The binder covered a mostly helical face of a BON domain-containing protein from Actinomycetes, where leucine and alanine side chains lay among charged residues and tyrosines. The binder was a 92-residue miniprotein that presented its third and fourth helices to this surface, along with the loop leading into the third.

Target sequence: MLDALPVTDIGKPYKLTLRADATRRAIAEALAPFNGVTVDAVIEDGTVVAIVTLMSEVDKTRVTATLSRYTVPFRLTFQGNS

Starting binder sequence: SREMFVEMLKEIAIEGAKKVGKDISKYADFIDKSAREVAAGWSPGTDNAQIYLMAAEFLEMVGDKLDESDETIKRIKSEALDVLEEKLKAMQ

Folding the sequences together gives this model.
Amino acid sequence: MLDALPVTDIGKPYKLTLRADATRRAIAEALAPFNGVTVDAVIEDGTVVAIVTLMSEVDKTRVTATLSRYTVPFRLTFQGNS
Amino acid sequence: SREMFVEMLKEIAIEGAKKVGKDISKYADFIDKSAREVAAGWSPGTDNAQIYLMAAEFLEMVGDKLDESDETIKRIKSEALDVLEEKLKAMQ
Repeated sequence: MLDALPVTDIGKPYKLTLRADATRRAIAEALAPFNGVTVDAVIEDGTVVAIVTLMSEVDKTRVTATLSRYTVPFRLTFQGNS
Repeated sequence: SREMFVEMLKEIAIEGAKKVGKDISKYADFIDKSAREVAAGWSPGTDNAQIYLMAAEFLEMVGDKLDESDETIKRIKSEALDVLEEKLKAMQ
């Protein structure tokens, strides 16, 4: 009985990694007009989330509006948060 | 245009693979079909951010087809996104 099941995902082992990389680049591109914005993307519970760090709450509304056209989950943090 | 976007997607896959030392030209028909499927979502309002997201979808389709190690496929995809970034910057 005992053919081992394949343990290697055929052609798909890094799907979330690629999506995270592309998400980081996409959001960074969208937010290029803003000064002092840092973008990263993380994988949480099987989903990619953009982490957008702002230097000031002054930009919060404009950044949120800019990102509203994309279907990418994101969180805003402010410089000084962990 | 959509046709220009199709060609750009194909180029990033082929160039990305070349940067890793791989020739994926035997997959040309599949690459073309995959690029066109993804590009069906392209419109004149498509911006560069959306292009990155669409390119990732396309690269996943291509990566699923390649007969290469998982590590090689990961490298091809990463290099392809770098190629895309260079192309988008050159168009500005």

All structures and effects described here were computed, and none was confirmed by experiment. Each variant was built from the working design, the best so far, and compared with it. Its edits were discarded unless stated otherwise.

## Variant 1: binder positions 71 and 85

With E71W and E85L, computed binding went down sharply. Both sites lay in helix 4, but position 71 made no lasting target contact with either side chain. The binder's Glu85 had formed a salt bridge with the target's Arg25, which the uncharged leucine only grazed. That loss was the likelier cause, although the edits were not separated. A new salt bridge from binder Glu60 to target Arg19 did not compensate.

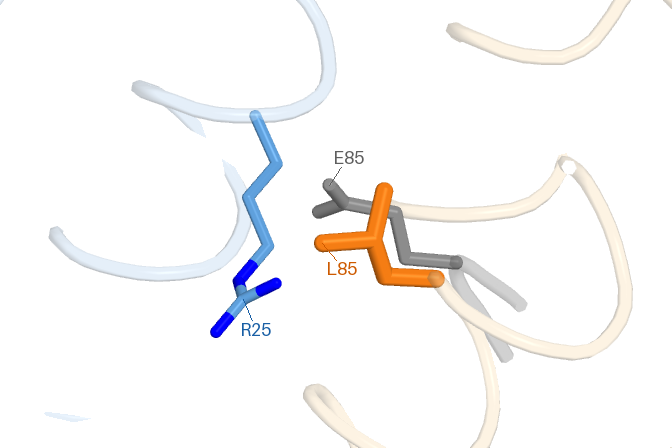
E85L beside the target's Arg25, with the old side chain in gray, the new one in orange and target residues in blue. Each close-up shows one of several predicted models, with close polar atoms joined by dashes; the text follows the consensus of the predictions, so the two can differ.

## Variant 2: binder positions 49 and 81

The pair A49Y and L81W came out far behind in the prediction. In helix 3, Ala49 had nestled against the target's Ala26 and Tyr70; in helix 4, Leu81 had rested on the target's Leu18, Asp21, Ala22 and Arg25. The variant could not be placed reliably, and either large ring may have been too bulky for its site.

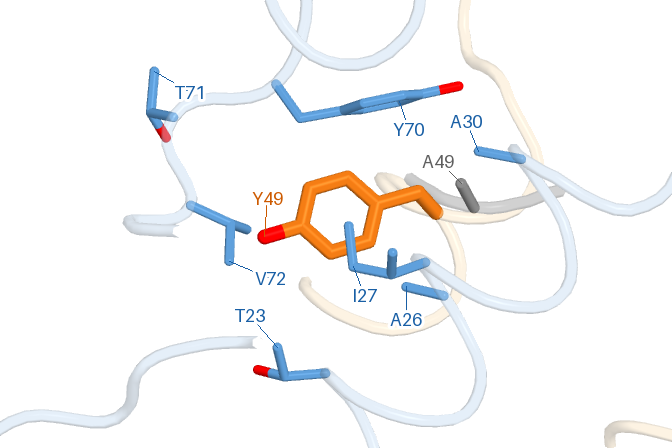
A49Y laid onto the earlier design's pose, near target residues including Ala26, Ala30 and Tyr70.

## Variant 3: binder position 92

Q92I was predicted to be harmless, leaving binding about the same, and was not kept. The binder's terminal glutamine had only brushed the target's Glu29, and isoleucine found no consistent partner, so little seemed to be at stake.

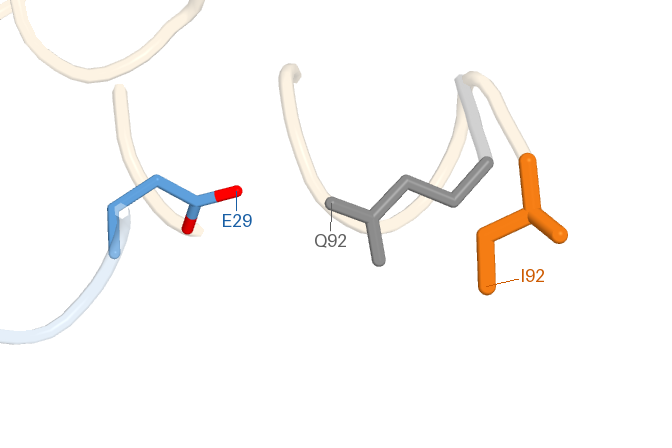
Q92I near the target's Glu29.

## Variant 4: binder positions 59 and 81

Predicted affinity was much lower with L59I and L81R. Leu59, in helix 3, had made only glancing contact with the target's Leu18, whereas Leu81 had been well engaged. No dependable arrangement of the complex emerged. Placing a positive charge beside the target's Arg25 was a plausible cause, but the edit at 59 could have contributed.

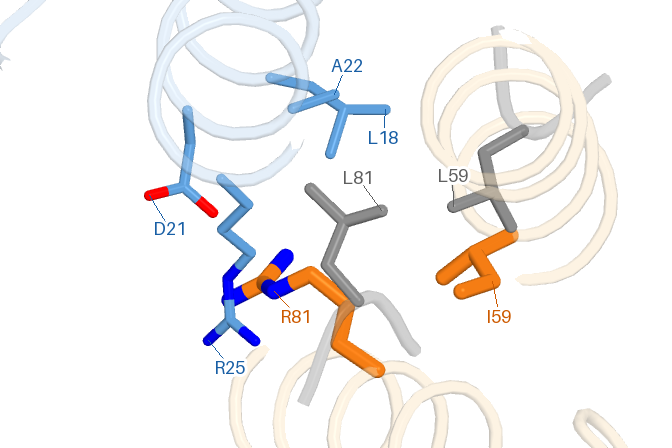
L81R and L59I with the target's Leu18, Asp21, Ala22 and Arg25.

## Variant 5: binder position 49

A49S made computed binding go down. Serine still lay against the target's Ala26 and Tyr70, as alanine had, but the binder's neighboring Gln50 lost contact with that tyrosine. A hydroxyl is costly to bury without a hydrogen-bond partner, which may explain why even this small change was unwelcome.

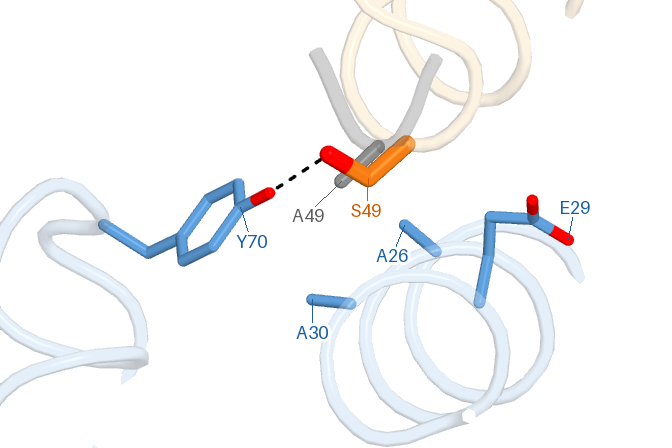
A49S among the target's Ala26, Glu29, Ala30 and Tyr70.

## Variant 6: binder position 47

D47P was predicted to be harmful. From the loop before helix 3, Asp47 had formed a salt bridge with the target's Arg69 and had both leaned on and hydrogen-bonded to the target's Tyr70. Proline kept none of this, and binder Gln50 also left the tyrosine. New contact between binder Leu53 and target Ala22 apparently could not replace the carboxylate's interactions.

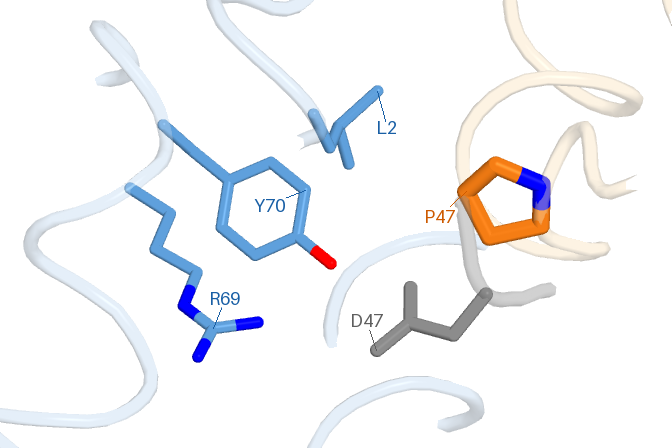
D47P with the target's Leu2, Arg69 and Tyr70.

## Variant 7: binder positions 47 and 70

Together, D47A and D70E came out behind in the prediction. Ala47 scarcely reached the target's Arg69 and lost the hydrogen bond to its Tyr70. In helix 4, the binder's Asp70 had rested on the target's Tyr14, which the longer glutamate only skimmed. Either loss could have mattered, though the result agreed with D47P in suggesting a need for the acid at 47.

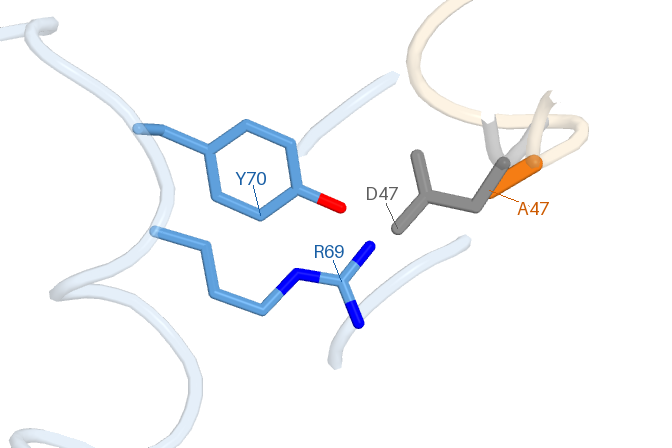
D47A beside the target's Arg69 and Tyr70.

## Variant 8: binder positions 53 and 85

Computed binding fell steeply with L53P and E85K. Leu53 had sat against the target's Ala26, and Glu85 had paired with its Arg25. The prediction gave no trustworthy placement, and both edits were suspect: proline tends to disrupt a helix, here helix 3, while lysine would repel the arginine that glutamate had attracted.

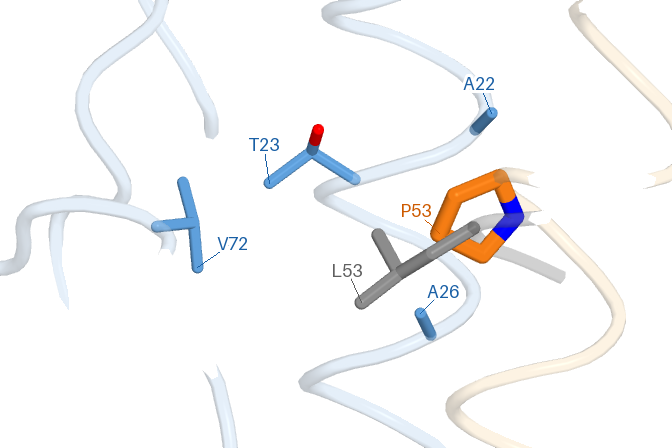
L53P near the target's Ala22, Thr23, Ala26 and Val72.

## Variant 9: binder positions 60 and 63

E60A and G63K, both in helix 3, left predicted affinity lower. Glu60 had lain along the target's Lys15 and Leu18, but alanine retained only the lysine. Lys63 reached the target's Tyr14, where glycine had made no stable contact. Removing an acid and adding a base near the target's Lys15 and Arg19 may have outweighed that gain.

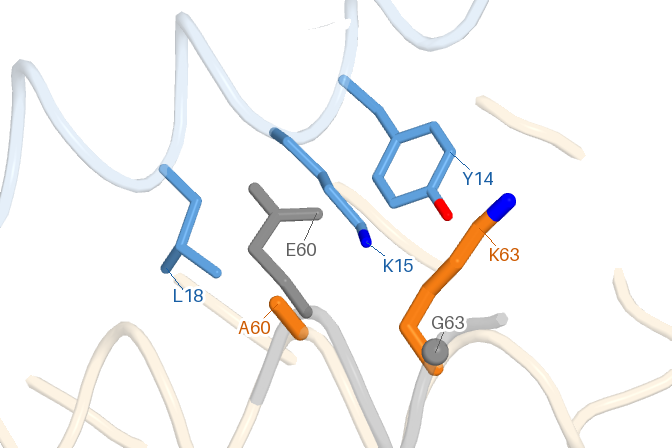
E60A and G63K with the target's Tyr14, Lys15 and Leu18.

## Variant 10: binder positions 64 and 81

The combination of D64E and L81F was predicted to be very harmful. Position 64, in helix 3, only brushed the target's Lys15 with either acid. Phe81 kept the target's Ala22 but lost its Leu18, Asp21 and Arg25, and binder Ala56 and Glu60 also came away from Leu18. The rigid ring may have shifted the helices, although D64E could have shared the blame. Binder Glu60 again gained a salt bridge to target Arg19.

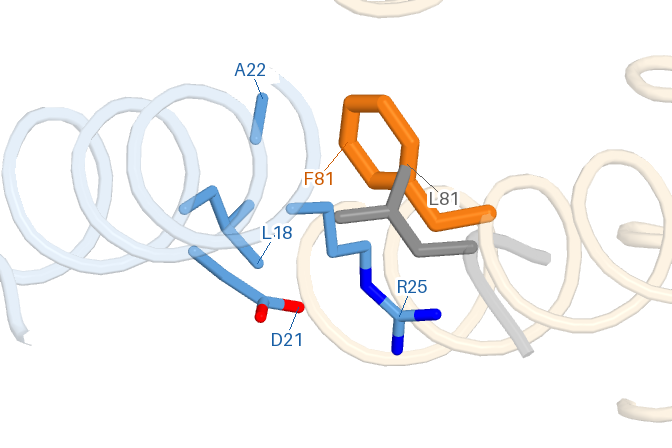
L81F among the target's Leu18, Asp21, Ala22 and Arg25.

## Variant 11: binder positions 56 and 78

A56K with S78Q came out well behind in the prediction. Ala56, in helix 3, had touched the target's Leu18, while Ser78, in helix 4, had been just within reach of its Asp21 and Arg25. The variant's position on the target was too uncertain to interpret. A long, charged lysine probably fitted poorly where a methyl group had sufficed, but its effect was not isolated.

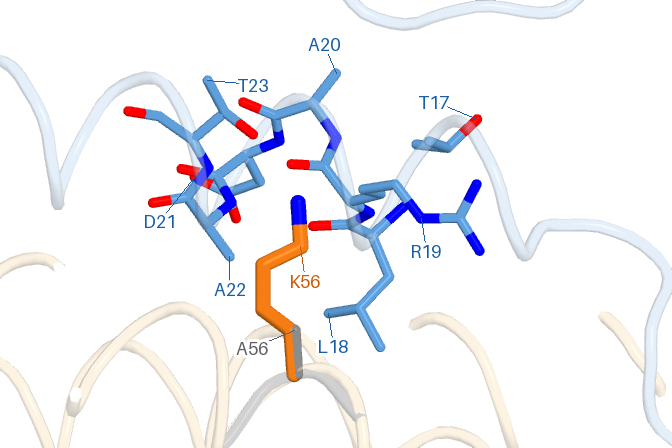
A56K laid onto the earlier design's pose, near target residues including Leu18, Arg19 and Ala22.

## Variant 12: binder position 85

E85P alone sent computed binding far down. The salt bridge to the target's Arg25 disappeared, and proline made no lasting contact in its place. Proline may also have distorted helix 4, so the charge was not cleanly tested, but leucine, lysine and proline at this position all lacked the acid, and all appeared in much weaker predictions.

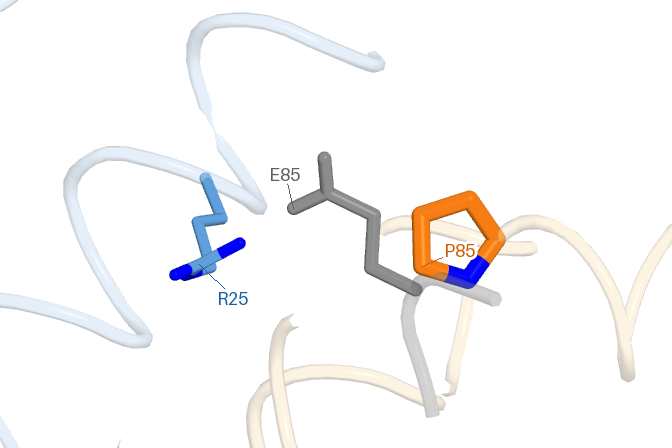
E85P beside the target's Arg25.

## Variant 13: binder positions 59 and 79

With L59A and E79I, computed binding went up, and both edits entered the working design. Ala59 settled against the target's Leu18, which leucine had hardly met. Position 79, in helix 4, stayed clear of the target before and after. Binder Glu60 gained a backbone hydrogen bond with target Tyr14 and a close salt bridge with target Arg19. The smaller residue at 59 may have let helix 3 approach more closely, though neither edit could be credited alone.

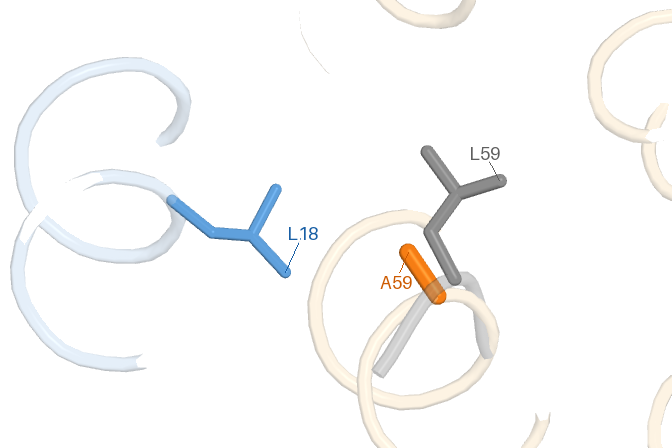
L59A next to the target's Leu18.

## Variant 14: binder position 53

Predicted affinity was far lower after L53V. The shorter valine lost leucine's contact with the target's Ala26. The damage spread in both directions: binder Asp47 and Gln50 no longer rested on target Tyr70, and binder Ala59 left target Leu18. This suggested that Leu53 helped seat the whole of helix 3.

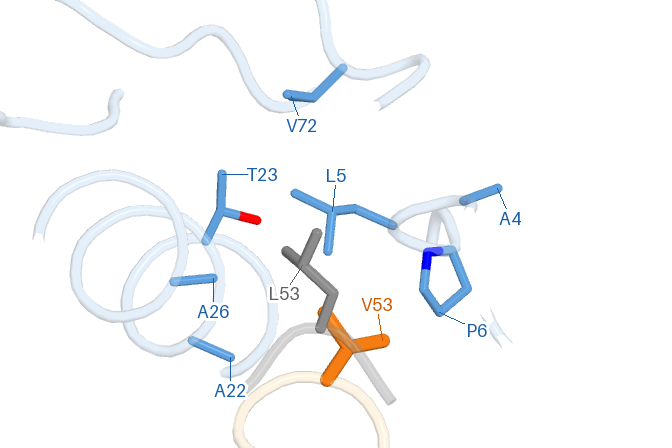
L53V with target residues including Leu5, Ala22, Thr23, Ala26 and Val72.

## Variant 15: binder positions 52 and 82

Y52R and D82E were predicted to be strongly harmful as a pair. Both original residues had engaged the target's Arg25: Tyr52, in helix 3, lay against it and the adjacent Ala26, while Asp82, in helix 4, formed a salt bridge. No reliable complex was obtained. Setting one arginine against another seemed the greater risk, since D82E preserved its charge, but the longer acid may also have fitted badly.

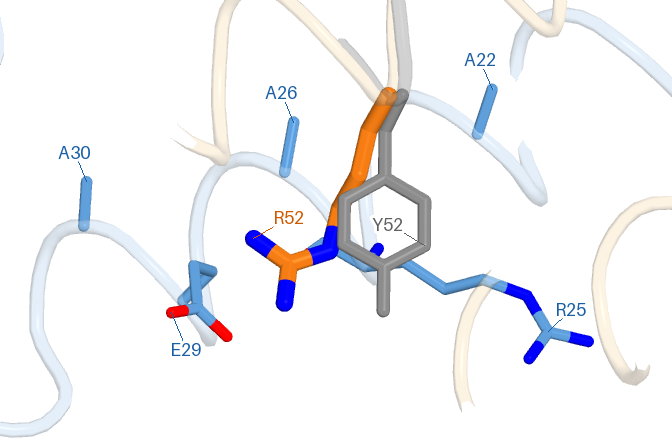
Y52R laid onto the earlier design's pose, near target residues including Arg25, Ala26 and Glu29.

## Variant 16: binder position 53

The L53Y variant came out a long way behind in the prediction. Tyrosine kept leucine's contact with the target's Ala26, reached its Leu5 and Thr23, and hydrogen-bonded to the threonine. Yet binder Asp47 and Gln50 no longer lay against target Tyr70, nor binder Glu60 against target Arg19. Taken with valine, this implied that the site needed leucine's shape, and that local gains could unseat distant contacts.

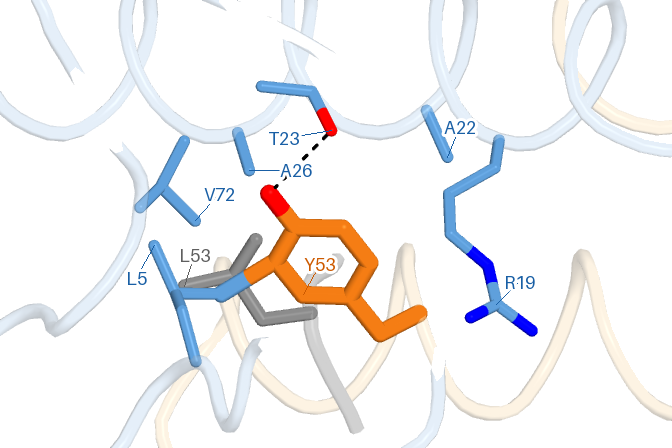
L53Y with target residues including Leu5, Thr23 and Ala26.

## Variant 17: binder position 64

D64E, now on its own, made computed binding go down greatly. In the current working design, Asp64 had hydrogen bonds to the target's Tyr14, including one involving the backbone, and a salt bridge to its Lys15. Glutamate kept the salt bridge but lost the hydrogen bonds. Binder Ala59 also left target Leu18, and binder Glu60 loosened from target Tyr14 and Lys15. One extra methylene was apparently enough to upset this network.

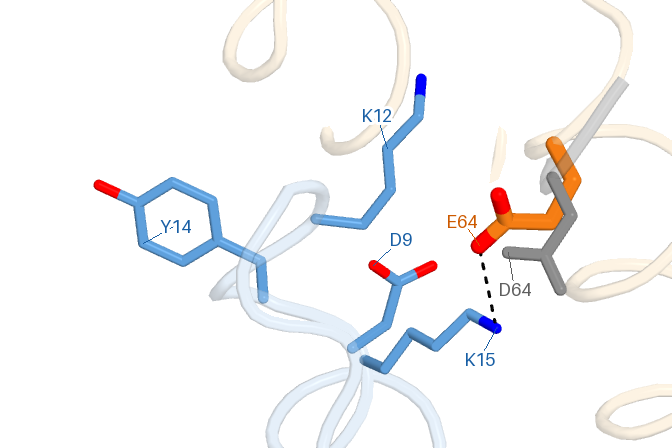
D64E with the target's Asp9, Lys12, Tyr14 and Lys15.

## Variant 18: binder position 77

K77N was predicted to be helpful and was carried forward. By this stage Lys77, in helix 4, made only marginal contact with the target's Leu18, whereas asparagine sat against it. Binder Lys74 gained contact with target Thr17, although binder Leu81 gave up Leu18. The shorter, neutral side chain may have fitted better beside the leucine, but these exchanges did not fully explain the gain.

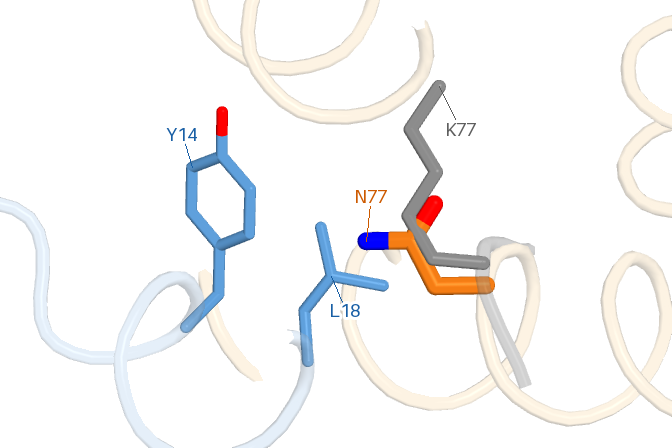
K77N with the target's Tyr14 and Leu18.

## The resulting design

The best design overall carried L59A, K77N and E79I. It came out far ahead of the start in the prediction, with a confidently modelled interface.

Final binder sequence: SREMFVEMLKEIAIEGAKKVGKDISKYADFIDKSAREVAAGWSPGTDNAQIYLMAAEFAEMVGDKLDESDETIKRINSIALDVLEEKLKAMQ

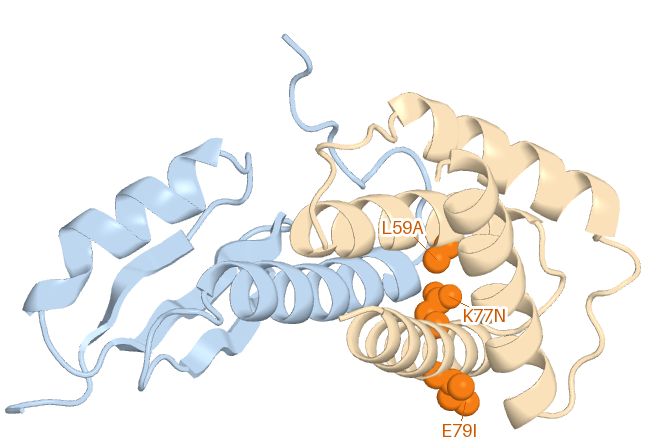
The whole final complex, with the target in pale blue, the binder in pale orange and the side chains that differ from the start as orange spheres.

## What this target wanted from a binder

The predictions favored a closely fitted, largely nonpolar center. Binder Ala49 and Leu53 covered the target's Ala26, with Tyr52 alongside, and Leu81 lay over its Ala22 and Arg25. Around the target's Leu18, they favored compact side chains: Ala56, Ala59 and Asn77. The evidence was most direct for binder positions 49, 53 and 77, which were edited singly.

Around that center, they favored acids facing the target's basic residues: binder Asp47 with target Arg69 and Tyr70, binder Glu60 with target Arg19, binder Asp64 with target Lys15 and Tyr14, and binder Asp82 and Glu85 with target Arg25. Length mattered as well as charge at position 64, where aspartate was preferred.

The predictions argued against removing those acids, resizing Leu53, adding a hydroxyl at binder position 49 or putting proline into the contact helices. From paired edits only, they also discouraged bulky or positive side chains at binder positions 49, 52, 56 and 81.